# Tuning a nanobody against a HicB-like antitoxin domain

A tryptophan in the target's C-terminal loop was the landmark of this site, a large aromatic ring on a surface rich in carboxylates. The target was a HicB-like antitoxin domain-containing protein from Lachnospiraceae, and the binder a 125-residue nanobody. All structures and binding effects here were computed, and none was tested at the bench.

Target sequence: MTYYYPAVIRKKEDGYRVDVIDLEDCYGEGKTKEEALEDARYAGVNWLLVESEESMDFPRQTHLDDIVLGEGEEKTMLAFLMPKEGWDE

Starting nanobody, numbered sequentially along the chain: QVQLVESGGGLVQAGGSLRLACIASGRTSSIKRNAWFRQAPGKEREFVAAIRVKDGSTYYGESVKGRFTISRDNAKNTVYLQMNRLKPEDTAVYFCAARAILRSRRGRRELVYFWGQGTQVTVSS

Co-folded model of the target and the binder:
Amino acid sequence: MTYYYPAVIRKKEDGYRVDVIDLEDCYGEGKTKEEALEDARYAGVNWLLVESEESMDFPRQTHLDDIVLGEGEEKTMLAFLMPKEGWDE
Amino acid sequence: QVQLVESGGGLVQAGGSLRLACIASGRTSSIKRNAWFRQAPGKEREFVAAIRVKDGSTYYGESVKGRFTISRDNAKNTVYLQMNRLKPEDTAVYFCAARAILRSRRGRRELVYFWGQGTQVTVSS
């Protein structure tokens, strides 16, 4: 199962931060943009797995066109490929 | 920090029954699922059974379905594995496991896995 959510890429003093804006407190970090994006993908899969243990009601996806960017920010859509686990059916 | 301690293992004749127990201590309110795994000499660790704390849903490995039953006593933070119609092929070290939601050092909620030390089950023919 793959879920899609938008993310905002923000340049920081010592690297990058990528926030998955519809998932509360879900973000990635890295020295490069690519590292921060990969970290955000990991964080998003983990966030959704954790959420599925508490609620089956995942957040609504914000449309990319509705995201207002600050200076130096970028937006992109991320795909979250959910793993199969032997603990679930 | 969750600690798991198994008990109830031992030697039993084929066709017999055993009941394993697993007592959890520490941050037990964080546990979302409990499970049993087993490992026979020279084999990979095999999933046996799991139970979801929230609603009591149970899941079984194909080799034990219909013979083994997992259950949980929420008041005692204890998980049981009732093993019936035991076969020599069930001989293994049985491990209790727990899956919890805890915060990482970065503040993220993450799935964290805890394991017991294991208890030996030997089924003689």

In the starting model, that tryptophan, Trp87, lay among the binder's Arg33, Ala35, Phe37, Ala97, Arg99 and Tyr113. Binder arginines converged on target Glu53, while CDR3 ran across the helix bearing target Asn46 and Val50 to reach a neighbouring strand.

## Step 1: L111W

The L111W variant showed poorer predicted binding than the starting design. Leu111 in CDR3 had rested against target Leu49 and Val50, and with tryptophan there the binder could not be placed reliably. The indole was probably too bulky for this patch of helix.

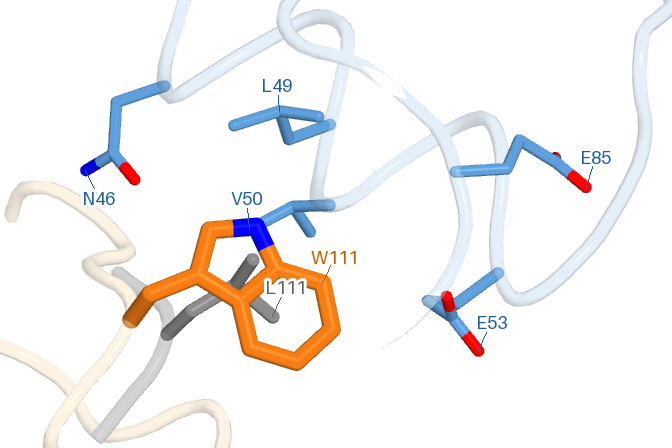
L111W, with the old side chain gray, the new one orange, and target Asn46, Leu49, Val50, Glu53 and Glu85 blue. Here and below, any dashes link polar atoms that lie close in one sampled model; the description keeps to bonds found in a majority of the models.

## Step 2: R33K/E110S/L111W

The R33K/E110S/L111W substitutions reduced predicted affinity. Arg33 in CDR1 had formed a salt bridge with target Glu53 and a hydrogen bond to the Trp87 backbone, whereas Glu110 in CDR3 only grazed the helix. Again no trustworthy complex emerged. Since L111W had done that alone, the other swaps could not be judged.

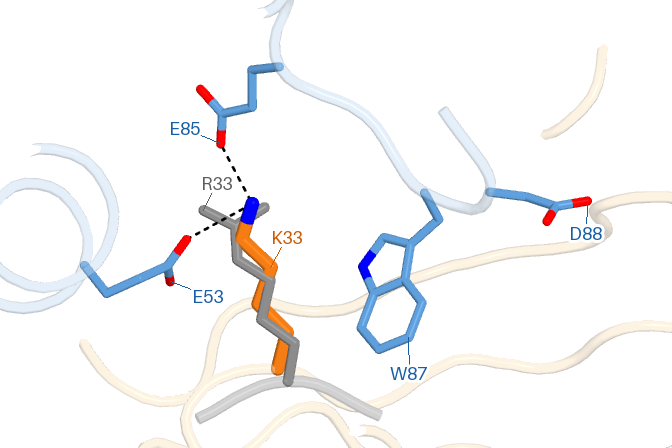
R33K beside target Glu53, Glu85, Trp87 and Asp88.

## Step 3: R99K

Consider R99K, which helped predicted binding and became the running best. Arg99 in CDR3 had paired with target Glu53 and leaned on Trp87. Lysine did both and also bridged to target Glu85. Its compact charged tip may have fitted better between the carboxylates, outweighing the loss of salt bridges from binder Arg52 and Arg109 and of packing by binder Lys32.

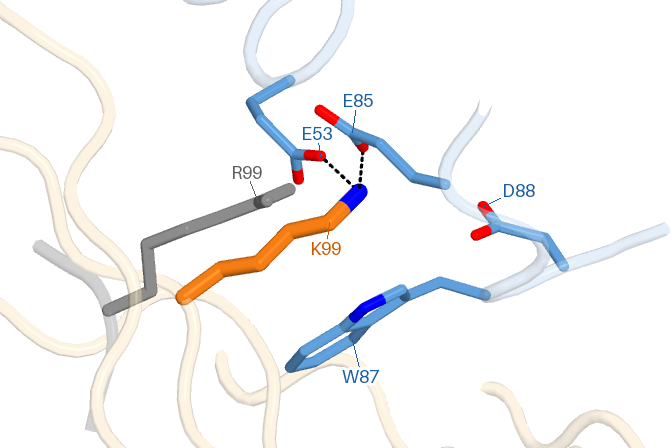
R99K among target Glu53, Glu85, Trp87 and Asp88.

## Step 4: R106K

With R106K, the complex was expected to form about as readily, so the running best stood. Arg106 in CDR3 had paired with target Asp39, while lysine found no lasting partner. That salt bridge apparently contributed little in this design.

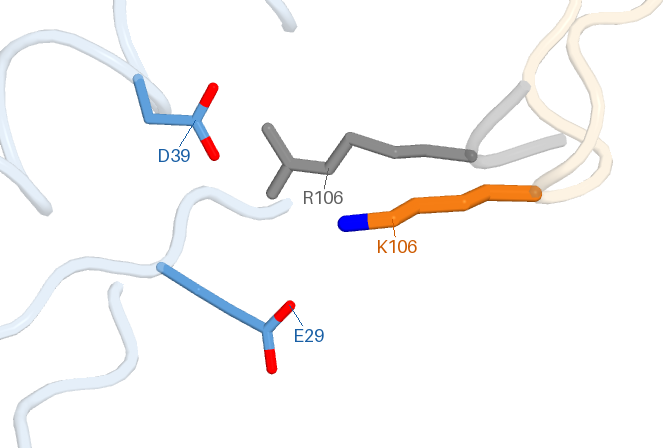
R106K near target Glu29 and Asp39.

## Step 5: A35K

The A35K variant showed poorer modelled binding and was dropped. Ala35 in CDR1 had sat directly against target Trp87, and lysine left the binder's placement uncertain. A long, charged chain likely crowded the space the indole needed, however acidic the surroundings.

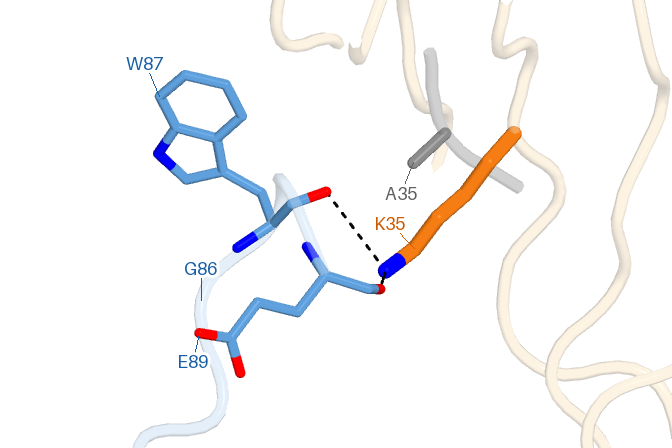
A35K with target Gly86, Trp87 and Glu89.

## Step 6: K32S/N34M/S104D

The K32S/N34M/S104D substitutions greatly enhanced predicted affinity, and all were carried forward. In CDR1, Lys32 had only brushed target Glu53 and Glu54, whereas serine nestled against Glu53 and hydrogen-bonded to it. Binder residue 34 stayed at the fringe of target Trp87, and residue 104 in CDR3 made no persistent contact before or after.

Elsewhere, the backbone of binder Arg106 gained a hydrogen bond to target Tyr27, and binder Arg108 settled onto target Tyr27 and Ala43. The serine offered the most visible explanation, but its companions may have reshaped the loops, so the credit belonged to the set.

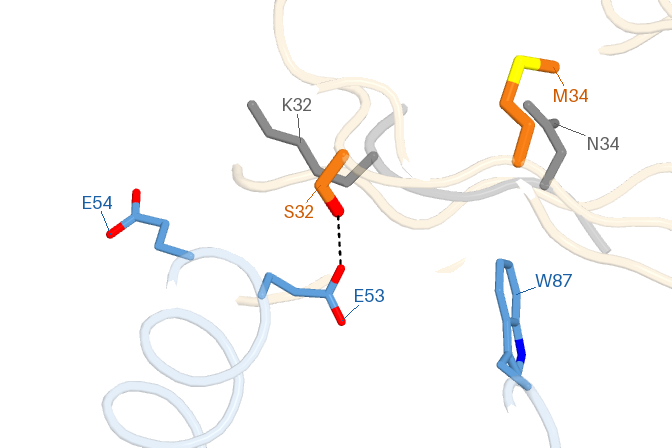
K32S and N34M with target Glu53, Glu54 and Trp87.

## Step 7: R106K

Take R106K in this new background: it left predicted binding about the same and was not kept. The binder's arginine now bridged target Glu29 and Asp39, and lysine preserved both pairings, trading the backbone hydrogen bond to target Tyr27 for packing against Glu29. Either cation seemed to serve.

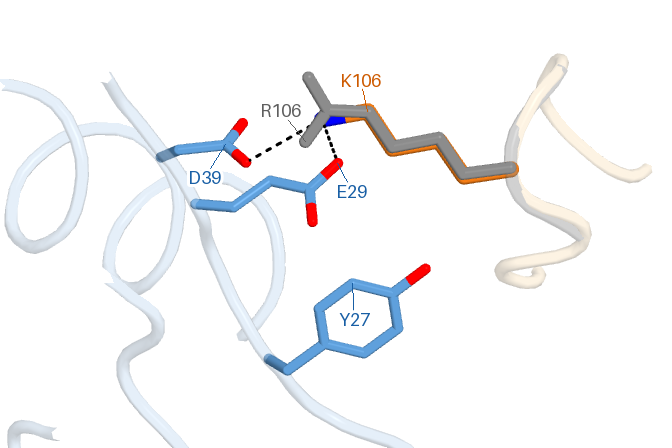
R106K beside target Tyr27, Glu29 and Asp39.

## Step 8: E110Q

When the binder underwent E110Q, its complex was predicted to form about as readily, and the running best stayed. Glu110 had lain against target Asn46. Glutamine kept that contact and added a hydrogen bond to target Tyr42, but neither this nor removing the charge brought a clear benefit.

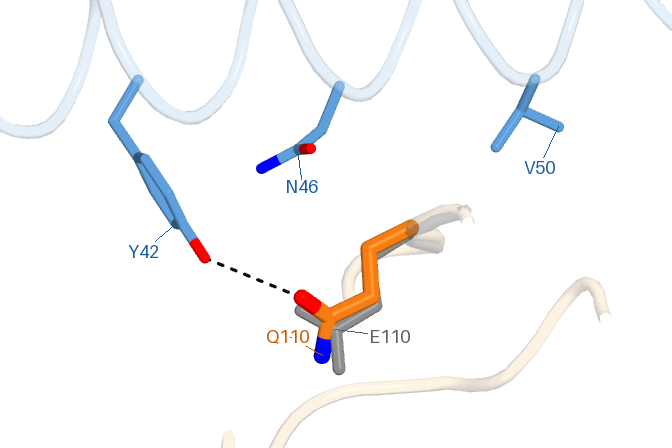
E110Q with target Tyr42, Asn46 and Val50.

## Step 9: K99R

The K99R variant showed poorer computed binding, so lysine remained. Like lysine, arginine bridged target Glu53 and Glu85 and touched Trp87, so its own contacts did not explain the result. Binder Arg33 and Leu111 lost their packing against target Glu53 while other contacts formed along the helix, suggesting that the larger guanidinium unsettled its neighbours.

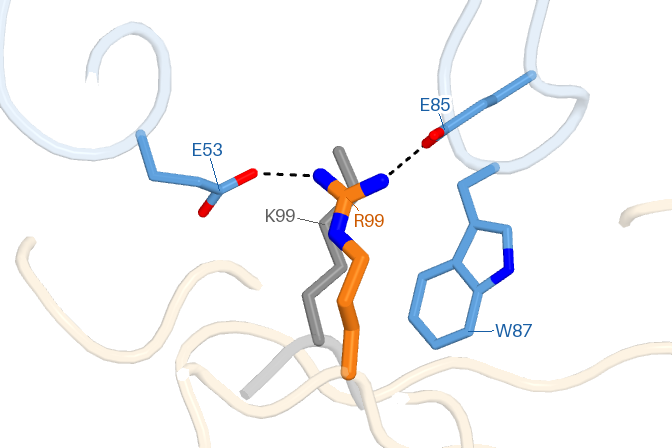
K99R among target Glu53, Glu85 and Trp87.

## Step 10: K99L

The K99L substitution lowered predicted affinity and was discarded. Leucine still lay against target Trp87 but could not replace lysine's salt bridges to target Glu53 and Glu85. Hydrophobic contact alone appeared insufficient between these acids.

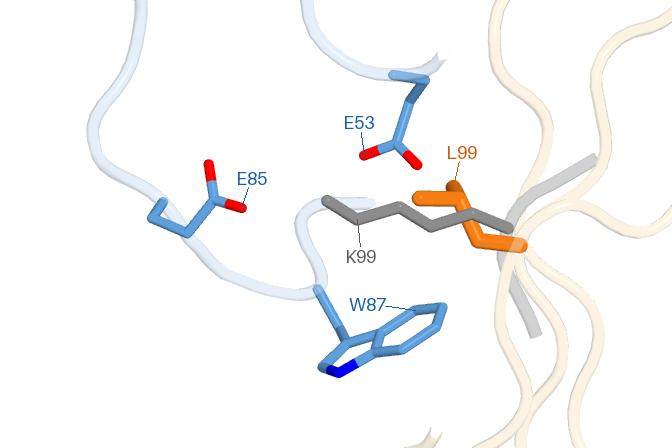
K99L with target Glu53, Glu85 and Trp87.

## Step 11: R109Y

Next came R109Y, which hurt modelled binding and was not kept. Arg109 in CDR3 had covered target Val50 and paired with target Glu54. Tyrosine retained only the Val50 contact, making the lost charge pair the likely cost.

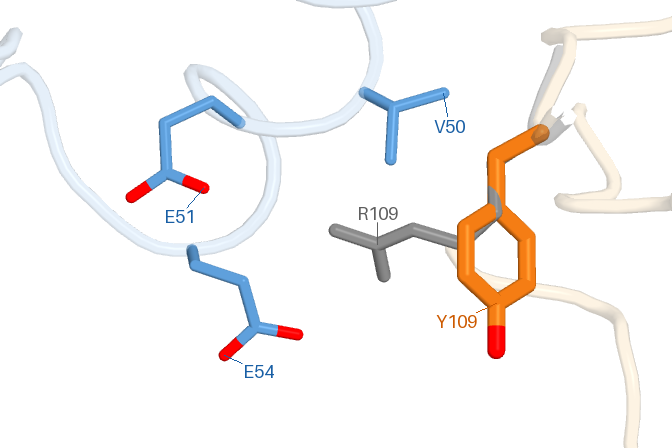
R109Y near target Val50, Glu51 and Glu54.

## Step 12: E110I

With E110I, the complex was expected to form more readily, and this became the running best. Glutamate had rested on target Asn46, while isoleucine lay across both Asn46 and Tyr42. Because glutamine had made little difference, the gain plausibly came from nonpolar packing more than from losing the charge.

The backbone of binder Leu111 also gained a hydrogen bond to target Asn46, framework Phe37 met target Gly86, and binder Arg33 switched a salt bridge from target Asp88 to Glu89.

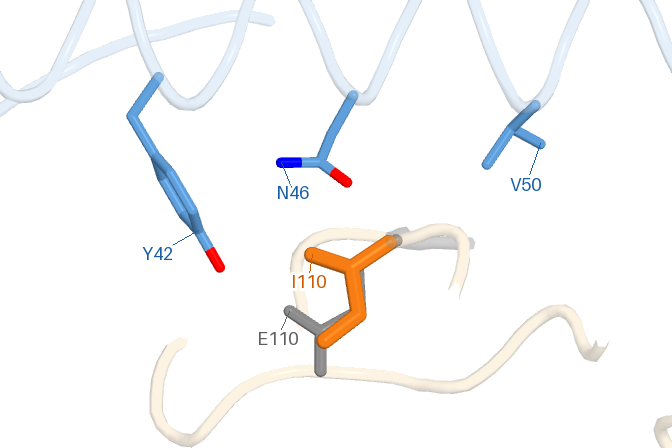
E110I beside target Tyr42, Asn46 and Val50.

## Step 13: Y59K/R106K/Y113E

The Y59K/R106K/Y113E variant showed essentially unchanged predicted binding and was not adopted. Residue 59 in CDR2 only skimmed target Asp88 either way, and binder Lys106 kept the arginine's salt bridges. Tyr113 in CDR3 had hydrogen-bonded to target Glu85 and pressed against Glu85 and Trp87, whereas glutamate scarcely reached the indole.

Binder Lys99 also lost its bridge to target Glu53, and binder Ile110 its contact with target Tyr42. The contacts did not explain why these losses were tolerated.

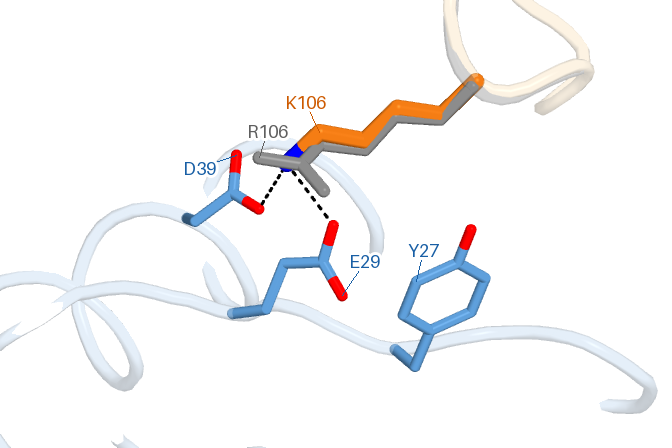
R106K with target Tyr27, Glu29 and Asp39.

## Step 14: S32D

The S32D substitution reduced computed affinity, so serine stayed. Its hydrogen bond to target Glu53 gave way to a close approach of two carboxylates, which presumably repelled each other. Farther off, binder Arg109 lost its salt bridge to target Glu54, and binder Phe37 and Tyr113 lost some packing against the target's C-terminal loop.

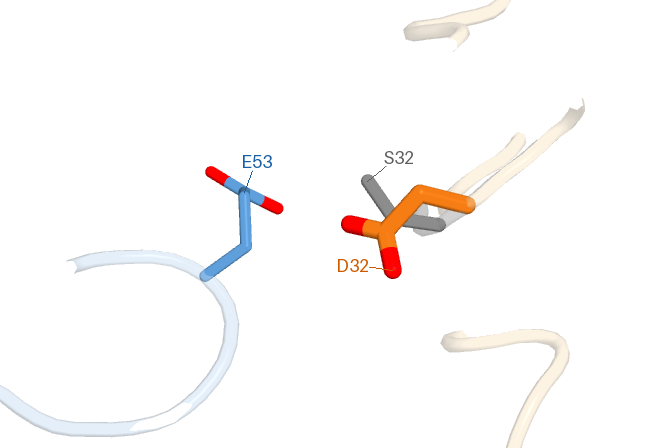
S32D beside target Glu53.

## Step 15: R106K

Turning again to R106K, it made no real difference to predicted binding, and arginine was retained. Both side chains lay against target Glu29 and paired with Glu29 and Asp39, consistent with interchangeable charges. Binder Arg33, Phe37 and Phe47 rearranged their contacts along the target's C-terminal loop without evident effect.

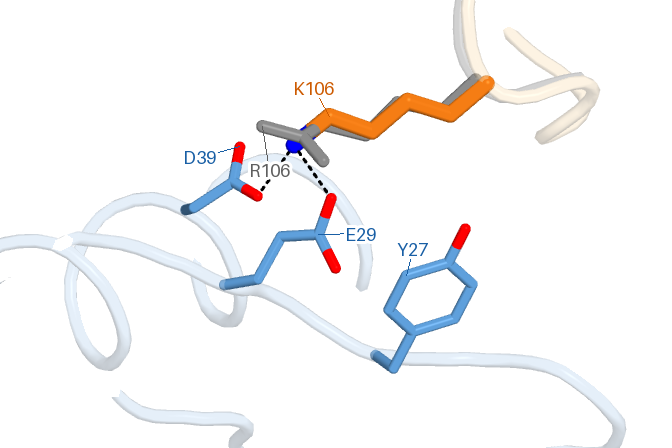
R106K near target Tyr27, Glu29 and Asp39.

## Step 16: K99R

When the running best underwent K99R, its complex was predicted to form far less readily, and the swap was rejected. Arginine held on to target Glu53 and Trp87 but this time lost the bridge to Glu85. Framework Phe37 and Phe47 also slipped off target Gly86 and Asp88, respectively. Lysine had now come out ahead in three backgrounds, suggesting that the cation's shape mattered here.

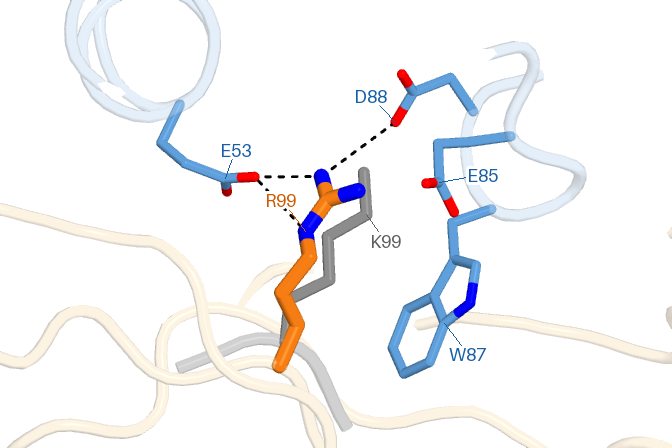
K99R among target Glu53, Glu85, Trp87 and Asp88.

## The resulting design

The best design carried K32S/N34M/R99K/S104D/E110I, from steps 3, 6 and 12. Its interface was confidently modelled, and its predicted binding was far better than that of the starting nanobody.

Final sequence: QVQLVESGGGLVQAGGSLRLACIASGRTSSISRMAWFRQAPGKEREFVAAIRVKDGSTYYGESVKGRFTISRDNAKNTVYLQMNRLKPEDTAVYFCAAKAILRDRRGRRILVYFWGQGTQVTVSS

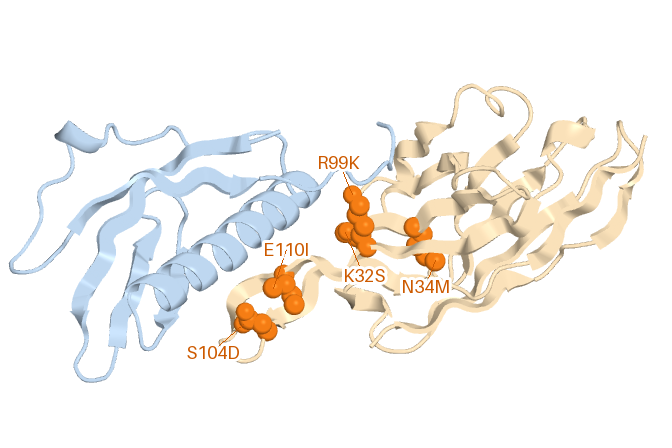
The whole final complex, with the target pale blue, the binder pale orange and side chains that differ from the start as orange spheres.

## What this target wants from a binder

The predictions favored a pocket for target Trp87, lined by small binder residues at 35 and 97 and aromatics at 37, 47 and 113, although Tyr113 was replaceable in one combination. Around target Glu53, they favored the binder's Arg33, a small neutral hydrogen-bond donor at 32 (introduced with Met34 and Asp104), and especially lysine at 99, which also reached target Glu85.

Along the target helix, the models preferred medium-sized aliphatic side chains at binder positions 110 and 111, with Arg109 reaching target Glu54. Binder Arg108 lay against target Tyr27, and either arginine or lysine at binder position 106 suited target Glu29 and Asp39.

On the binder, the predictions argued against a long charged chain at 35, tryptophan at 111, an acid at 32, arginine at 99, and giving up the positive charge at 99 or 109.